User: The target is a bacterial HTH marR-type domain-containing protein. Its site mixes exposed nonpolar side chains with positively charged ones, so a binder has to cover greasy surface without stranding charges. How do substitutions in this 94-residue minibinder handle that problem?

Target: MAVVSDDLLALENQVCFGLAVATRSVIALYRPMLAPLSLTHPQYLVMLALWERDPRSVKDLSATLQLEPATLSPLLKRLESTGYIVRKRRVSDERTLDVTLTPEGRALRAEAKTIPPRIVERLRLPMSELESLREGLNALVAAAVRAD

Starting binder: STPQEEENQKDLERILKEAEELIAELDKYIALSKEKGFKEQAKFAQDLRKDTLELYESLKKNGFDLKLANKYDEFKIITETMLSFLRWLFSQLQ

Predicted starting complex, target first:
């Protein structure tokens, strides 16, 4: 790998460190809103995917959420223990583990609908700045995927 | 013991092992960050180390607890994100 210039290294350091700090800050922002629902932030992301469509295989969830199986597996165990999902081997293919919402997990969506507007309110950013941030993050992800 | 208790015990053992590994890697990058004068990075890694150790010691002392296991799983993602950054940073300084 070639050595990058000092300007590029400083920029990359600011972005990468900023992403690490932002991850902690964003998760902390969600925590008081998710605690009454008995969800952590990564569990909430799993639930968002399942509310869009269930059943979903563990492989599909891993790909959709971009989480390694070793990271996803404990999240699913917790959600099952809390009573929001069930995991079952697919009858037609026992190598496939399917994840389905329980009635309690399905019902939770109505309460979760209040979270996005509350996050926007807590951020106190103009909608134009939030849109610019979203576009910048999408561009960053797209560039990272192409550089692979 | 029940199947659930057996799963919980396996999960506790996983968490304790992973936390030890995270702390060891954090210690490495705290030292490197201090050596290079990266005070913000060192401070952030120290905070992560402290939180990881507190979770580790509570779970080790009290056994499996669902709320603490949830907290650890969430915290692991934060910590691994920071470790990915630190690994990258110090790979560029060689």
């Amino acid at each position: 790998m070639a050595v990058v210039s000092d300007d590029l290294l400083a920029l990359e350091n600011q972005v990468c460190f900023g992403l690490a700090v932002a991850t902690r800050s964003v998760i902390a922002l969600y925590r008081p809103m998710l605690a009454p629902l008995s969800l952590t932030h990564p569990q909430y992301l799993v639930m968002l995917a399942l509310w869009e469509r269930d059943p979903r295989s563990v492989k599909d969830l891993s790909a959709t959420l971009q989480l390694e199986p070793a990271t996803l597996s404990p999240l699913l165990k917790r959600l099952e223990s809390t009573g929001y999902i069930v995991r079952k081997r697919r009858v037609s293919d026992e190598r496939t583990l399917d994840v389905t919402l329980t009635p309690e997990g399905r019902a939770l969506r109505a309460e979760a609908k209040t979270i996005p507007p509350r996050i926007v309110e807590r951020l106190r950013l103009p909608m134009s700045e939030l849109e610019s941030l979203r576009e910048g993050l999408n561009a960053l992800v797209a560039a990272a995927v192409r550089a692979d | 013991s029940t199947p659930q208790e057996e799963e919980n015990q396996k999960d506790l053992e996983r968490i304790l092992k992973e936390a030890e590994e995270l702390i060891a890697e954090l210690d490495k990058y705290i030292a490197l960050s201090k050596e290079k004068g990266f005070k913000e990075q060192a401070k952030f890694a120290q905070d992560l180390r402290k939180d990881t150790l507190e979770l580790y010691e509570s779970l080790k002392k009290n056994g499996f607890d669902l709320k603490l296991a949830n907290k650890y799983d969430e915290f692991k993602i934060i910590t691994e994100t920071m470790l990915s950054f630190l690994r990258w940073l110090f790979s560029q300084l060689q």

Reply: All structures and binding outcomes here are computed predictions, not measurements. Each round compares one binder substitution with the incumbent, the best design so far.

User: How does F to Y at position 85, in helix 3, compare with the start?

Reply: It is predicted to bind more tightly and becomes the incumbent. The ring stays against the target's C16 and F17, and a hydrogen bond forms with target N13, a possible benefit of the added hydroxyl.

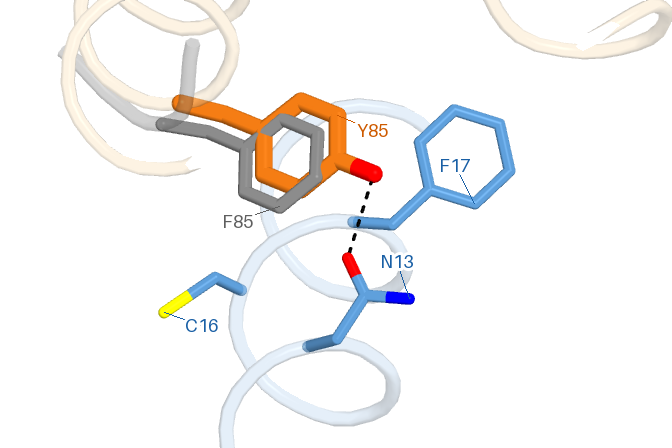
F to Y at position 85, with the old side chain gray, the new one orange, and target N13, C16 and F17 blue. Throughout, dashed lines are the polar contacts of just the one model drawn; the description keeps to bonds found in a majority of the models.

User: Would D to L at position 73, in helix 3, outcompete the incumbent?

Reply: No, it is predicted to lose badly. Leucine reaches the target's P74 and L75, but target R78 loses its salt bridges to binder D73 and D11. Nonpolar contact seems a poor replacement for that charge pairing.

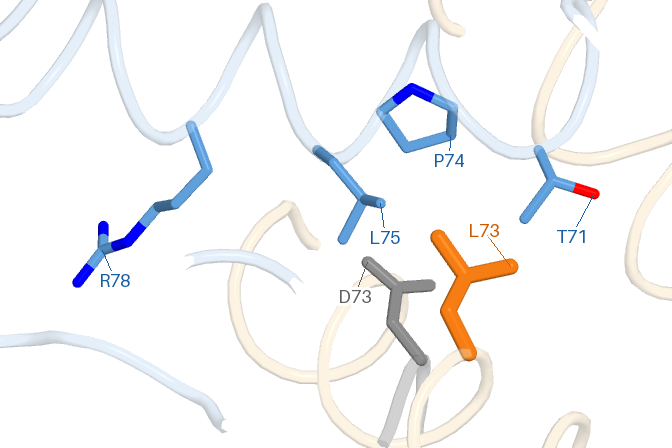
D to L at position 73, with target T71, P74, L75 and R78.

User: If T to I at position 81, in helix 3, were the only difference, would binding stay the same?

Reply: Yes, predicted binding is about the same. Isoleucine keeps threonine's contact with target A20 and adds target T23, to no evident benefit. Threonine stays.

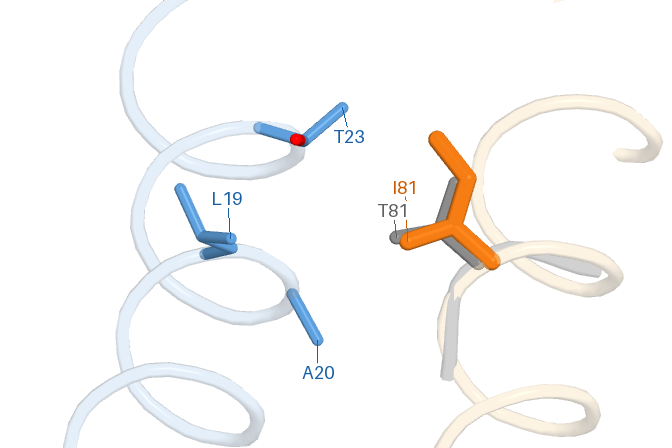
T to I at position 81, with target L19, A20 and T23.

User: After D to N at position 73, is binding more or less avid?

Reply: Far less avid, by prediction. Asparagine resembles aspartate in shape but lacks the charge that pairs with target R78. That may be the cause, though the variant cannot be placed reliably enough to read its contacts.

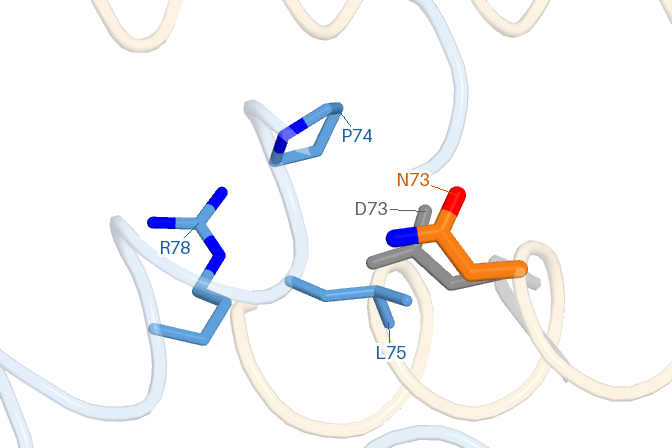
D to N at position 73, with target P74, L75 and R78.

User: Does Q to Y at position 41, in helix 2, raise binding?

Reply: No, it sharply lowers predicted binding. Tyrosine keeps glutamine's contact with target F17 and hydrogen-bonds to target N13, but binder T81 loses target A20 and binder Y85 loses F17. The ring may crowd helix 3.

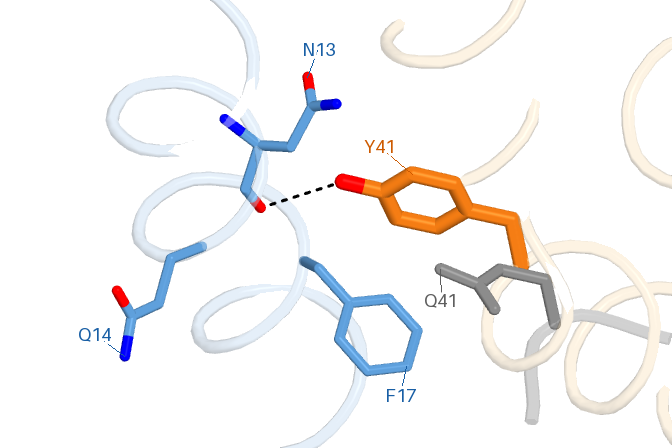
Q to Y at position 41, with target N13, Q14 and F17.

User: How does E to D at position 74, in helix 3, compare with the incumbent?

Reply: It is predicted to bind more weakly. Aspartate preserves the salt bridge to target R31 and the hydrogen bond to the backbone of target H41, but no longer touches the target's T40 and P42. Glutamate's extra methylene probably improves the fit.

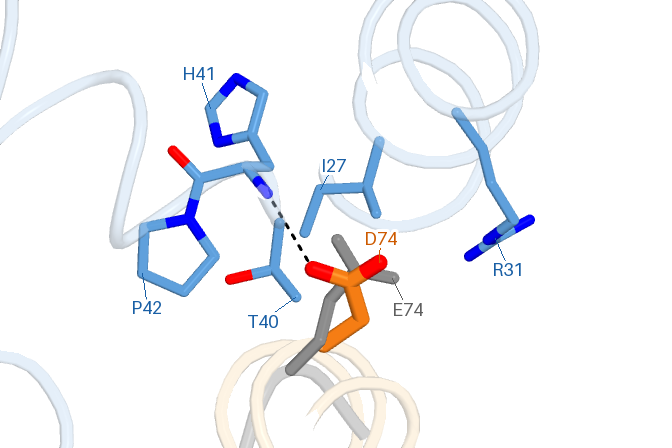
E to D at position 74, with target I27, R31, T40, H41 and P42.

User: Would F to V at position 44, in helix 2, outcompete the incumbent?

Reply: Plausibly not; they are evenly matched in the predictions. Phenylalanine spans the target's F17, A20, V21 and R24, while valine reaches only F17. Binder M82 picks up A20, perhaps compensating. Phenylalanine stays.

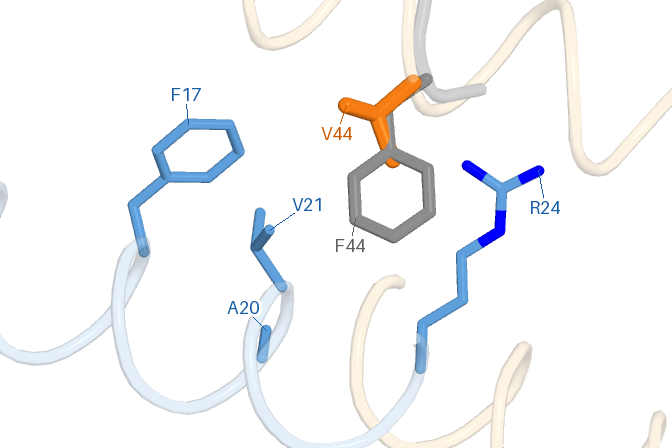
F to V at position 44, with target F17, A20, V21 and R24.

User: With only F to Q at position 75, in helix 3, would binding stay the same?

Reply: No, it is predicted to increase, and this becomes the incumbent. Neither residue makes lasting contact with the target, but binder L48 now rests against target R24, and binder D51 forms a salt bridge with that arginine. The effect looks indirect, perhaps through a shift in how helix 2 sits.

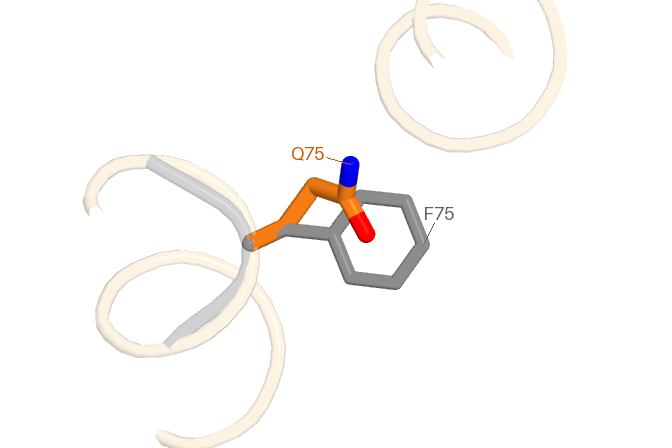
F to Q at position 75, with no target residue near enough to show.

User: After W to Q at position 88, late in helix 3, is binding more or less avid?

Reply: Apparently neither; modelled binding looks unchanged. Tryptophan lies against the target's E12, N13 and C16, whereas glutamine only grazes E12 and binder Y85 gains contact with N13. The large ring seems dispensable, though it is retained.

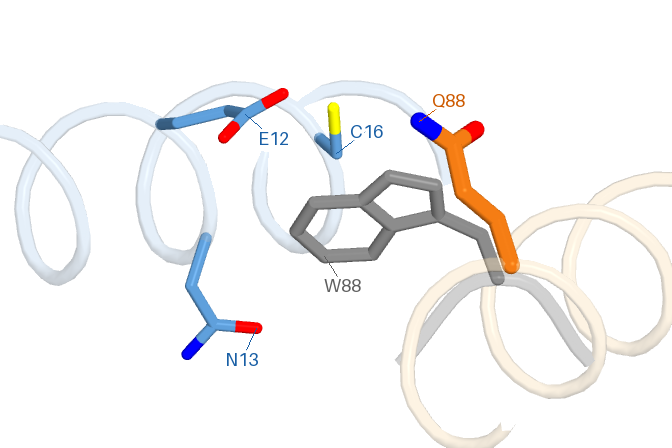
W to Q at position 88, with target E12, N13 and C16.

User: Does N to I at position 70, in helix 3, raise binding?

Reply: No, it lowers predicted binding. Isoleucine still touches target R78 but gives up contact with target T40 and the hydrogen bond to target Q43. A hydrocarbon side chain cannot make that bond, which probably matters.

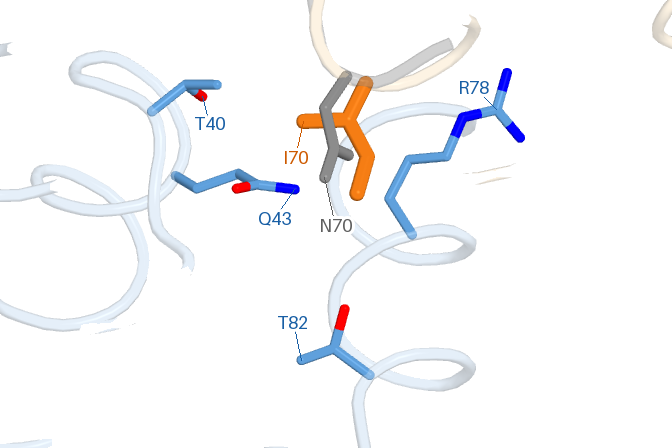
N to I at position 70, with target T40, Q43, R78 and T82.

User: How does Q to W at position 41 compare with the incumbent?

Reply: It is expected to bind more weakly. Beyond target F17, tryptophan reaches the target's C16 and A20 and hydrogen-bonds to its N13. However, binder T81 loses A20, and binder M82 and Y85 lose F17. Like tyrosine, it seems to gain contacts at its neighbors' expense.

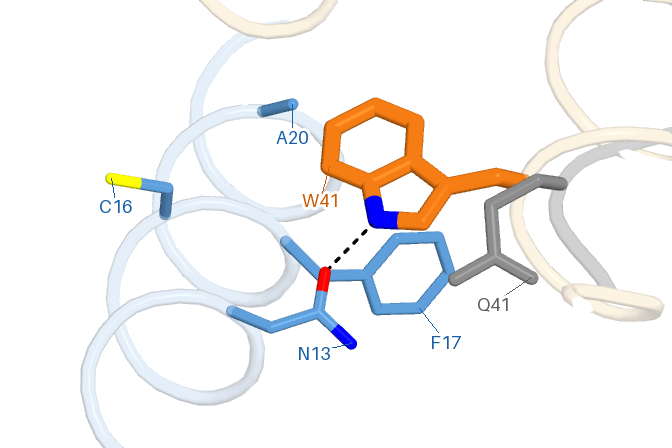
Q to W at position 41, with target N13, C16, F17 and A20.

User: Would F to Q at position 44 outcompete the incumbent?

Reply: Probably not; their computed binding is about equal, so phenylalanine stays. Glutamine still meets the target's F17 and V21, and replaces ring contact with target R24 by a hydrogen bond. As with valine, an aromatic ring appears optional.

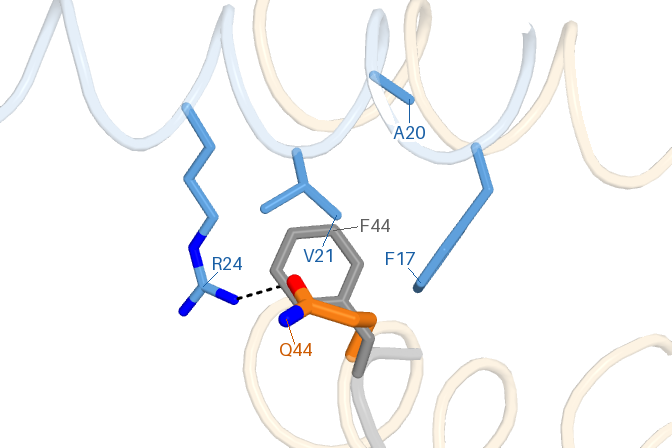
F to Q at position 44, with target F17, A20, V21 and R24.

User: If E to F at position 74 were the only difference, would binding stay the same?

Reply: No, it is predicted to fall steeply. No trustworthy bound arrangement emerges, so the new contacts are unknown. Phenylalanine cannot reproduce glutamate's salt bridge to target R31 or its hydrogen bond to target H41, a likely reason.

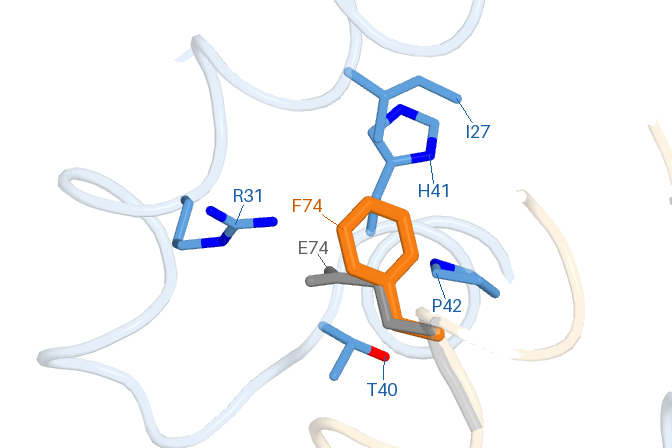
E to F at position 74, with target I27, R31, T40, H41 and P42.

User: After A to Y at position 69, in helix 3, is binding more or less avid?

Reply: Less avid, the prediction suggests. Both residues touch target R78, but with tyrosine, binder N70 loses R78 and binder R14 loses target P74. The bulk may disturb the local fit, despite a new salt bridge between binder D11 and target K77.

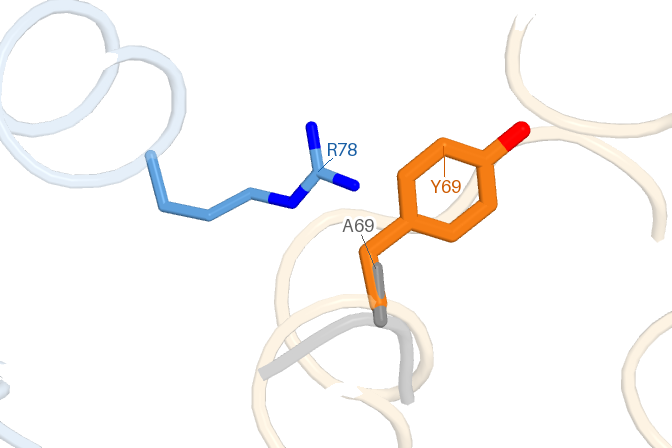
A to Y at position 69, with target R78.

User: Does L to M at position 66, early in helix 3, raise binding?

Reply: No, predicted binding is flat. Leucine sits against the target's R78 and S81, which methionine merely brushes, so close contact here may contribute little. Leucine stays.

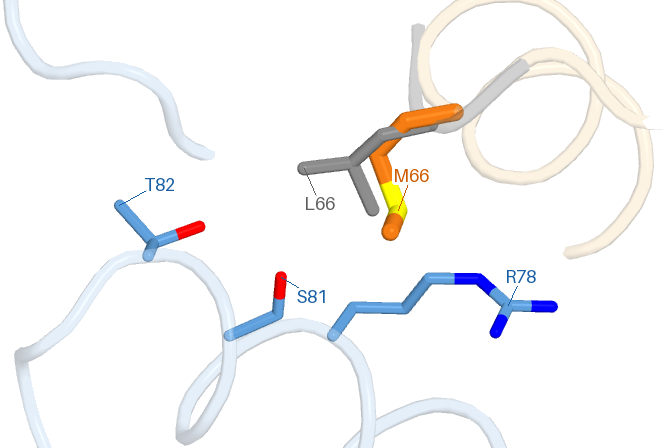
L to M at position 66, with target R78, S81 and T82.

User: How does N to S at position 70 compare with the incumbent?

Reply: It is predicted to bind more tightly and takes over as incumbent. Serine keeps the hydrogen bond to target Q43 while withdrawing from the target's T40 and R78. A smaller polar group may supply that bond with less crowding.

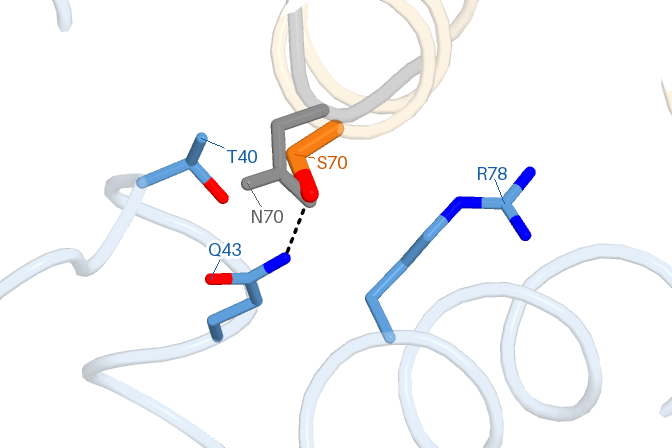
N to S at position 70, with target T40, Q43 and R78.

User: Would S to D at position 70 outcompete that design?

Reply: No, it is expected to lose. Aspartate keeps the bond to target Q43, touches the target's T40 and R78, and forms a salt bridge with R78. Yet binder A69 loses R78 and binder L66 loses target S81, again suggesting that room is limited.

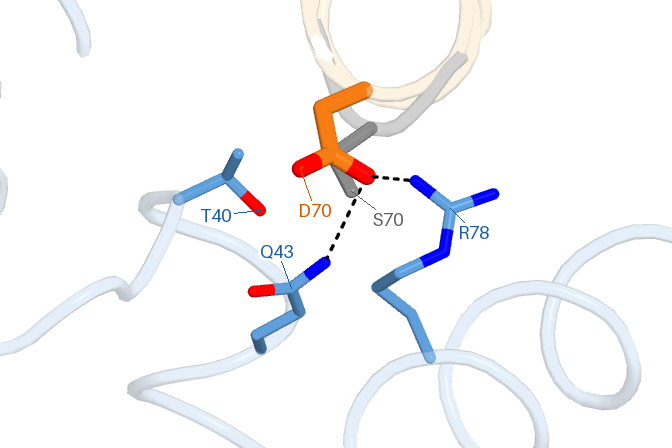
S to D at position 70, with target T40, Q43 and R78.

User: With only Y to F at position 85, would binding stay the same?

Reply: Yes, predicted binding is about the same, so tyrosine stays. Phenylalanine still covers the target's N13, C16 and F17 without the hydrogen bond, and binder M82 gains target A20. Tyrosine's earlier advantage may depend on the surrounding sequence; the contacts do not settle why.

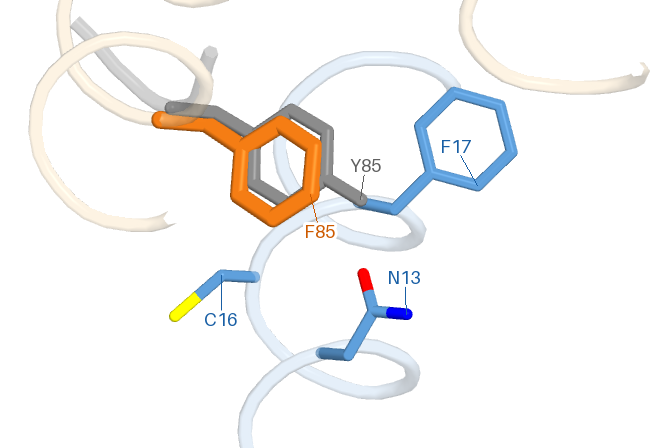
Y to F at position 85, with target N13, C16 and F17.

User: Which design ranks best overall?

Reply: The one carrying F to Y at position 85, F to Q at position 75 and N to S at position 70. It is predicted to bind far better than the start, with a confidently modelled interface.

Best binder: STPQEEENQKDLERILKEAEELIAELDKYIALSKEKGFKEQAKFAQDLRKDTLELYESLKKNGFDLKLASKYDEQKIITETMLSYLRWLFSQLQ

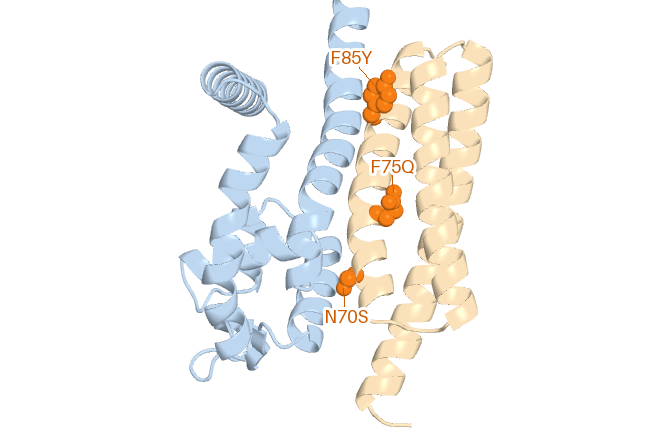
The whole final complex, with the target pale blue, the binder pale orange and side chains that differ from the start as orange spheres.

User: What does this target want from a binder?

Reply: The predictions favor acidic side chains on helix 3 facing the target's arginines: aspartate at binder position 73 for target R78, and glutamate at 74 for target R31 and the H41 backbone. They also favor a small hydrogen-bonding serine at 70 for target Q43, and glutamine over phenylalanine at 75, which may help helix 2 engage target R24.

At binder position 85, an aromatic ring covers the target's N13, C16 and F17, with tyrosine matching or beating phenylalanine. Binder positions 44, 66, 81 and 88 tolerate the substitutions tried.

The predictions disfavor removing the charge at 73 or 74, shortening 74, placing isoleucine or aspartate at 70, and putting large rings at 41 or 69, where added bulk seems to cost neighboring residues their contacts.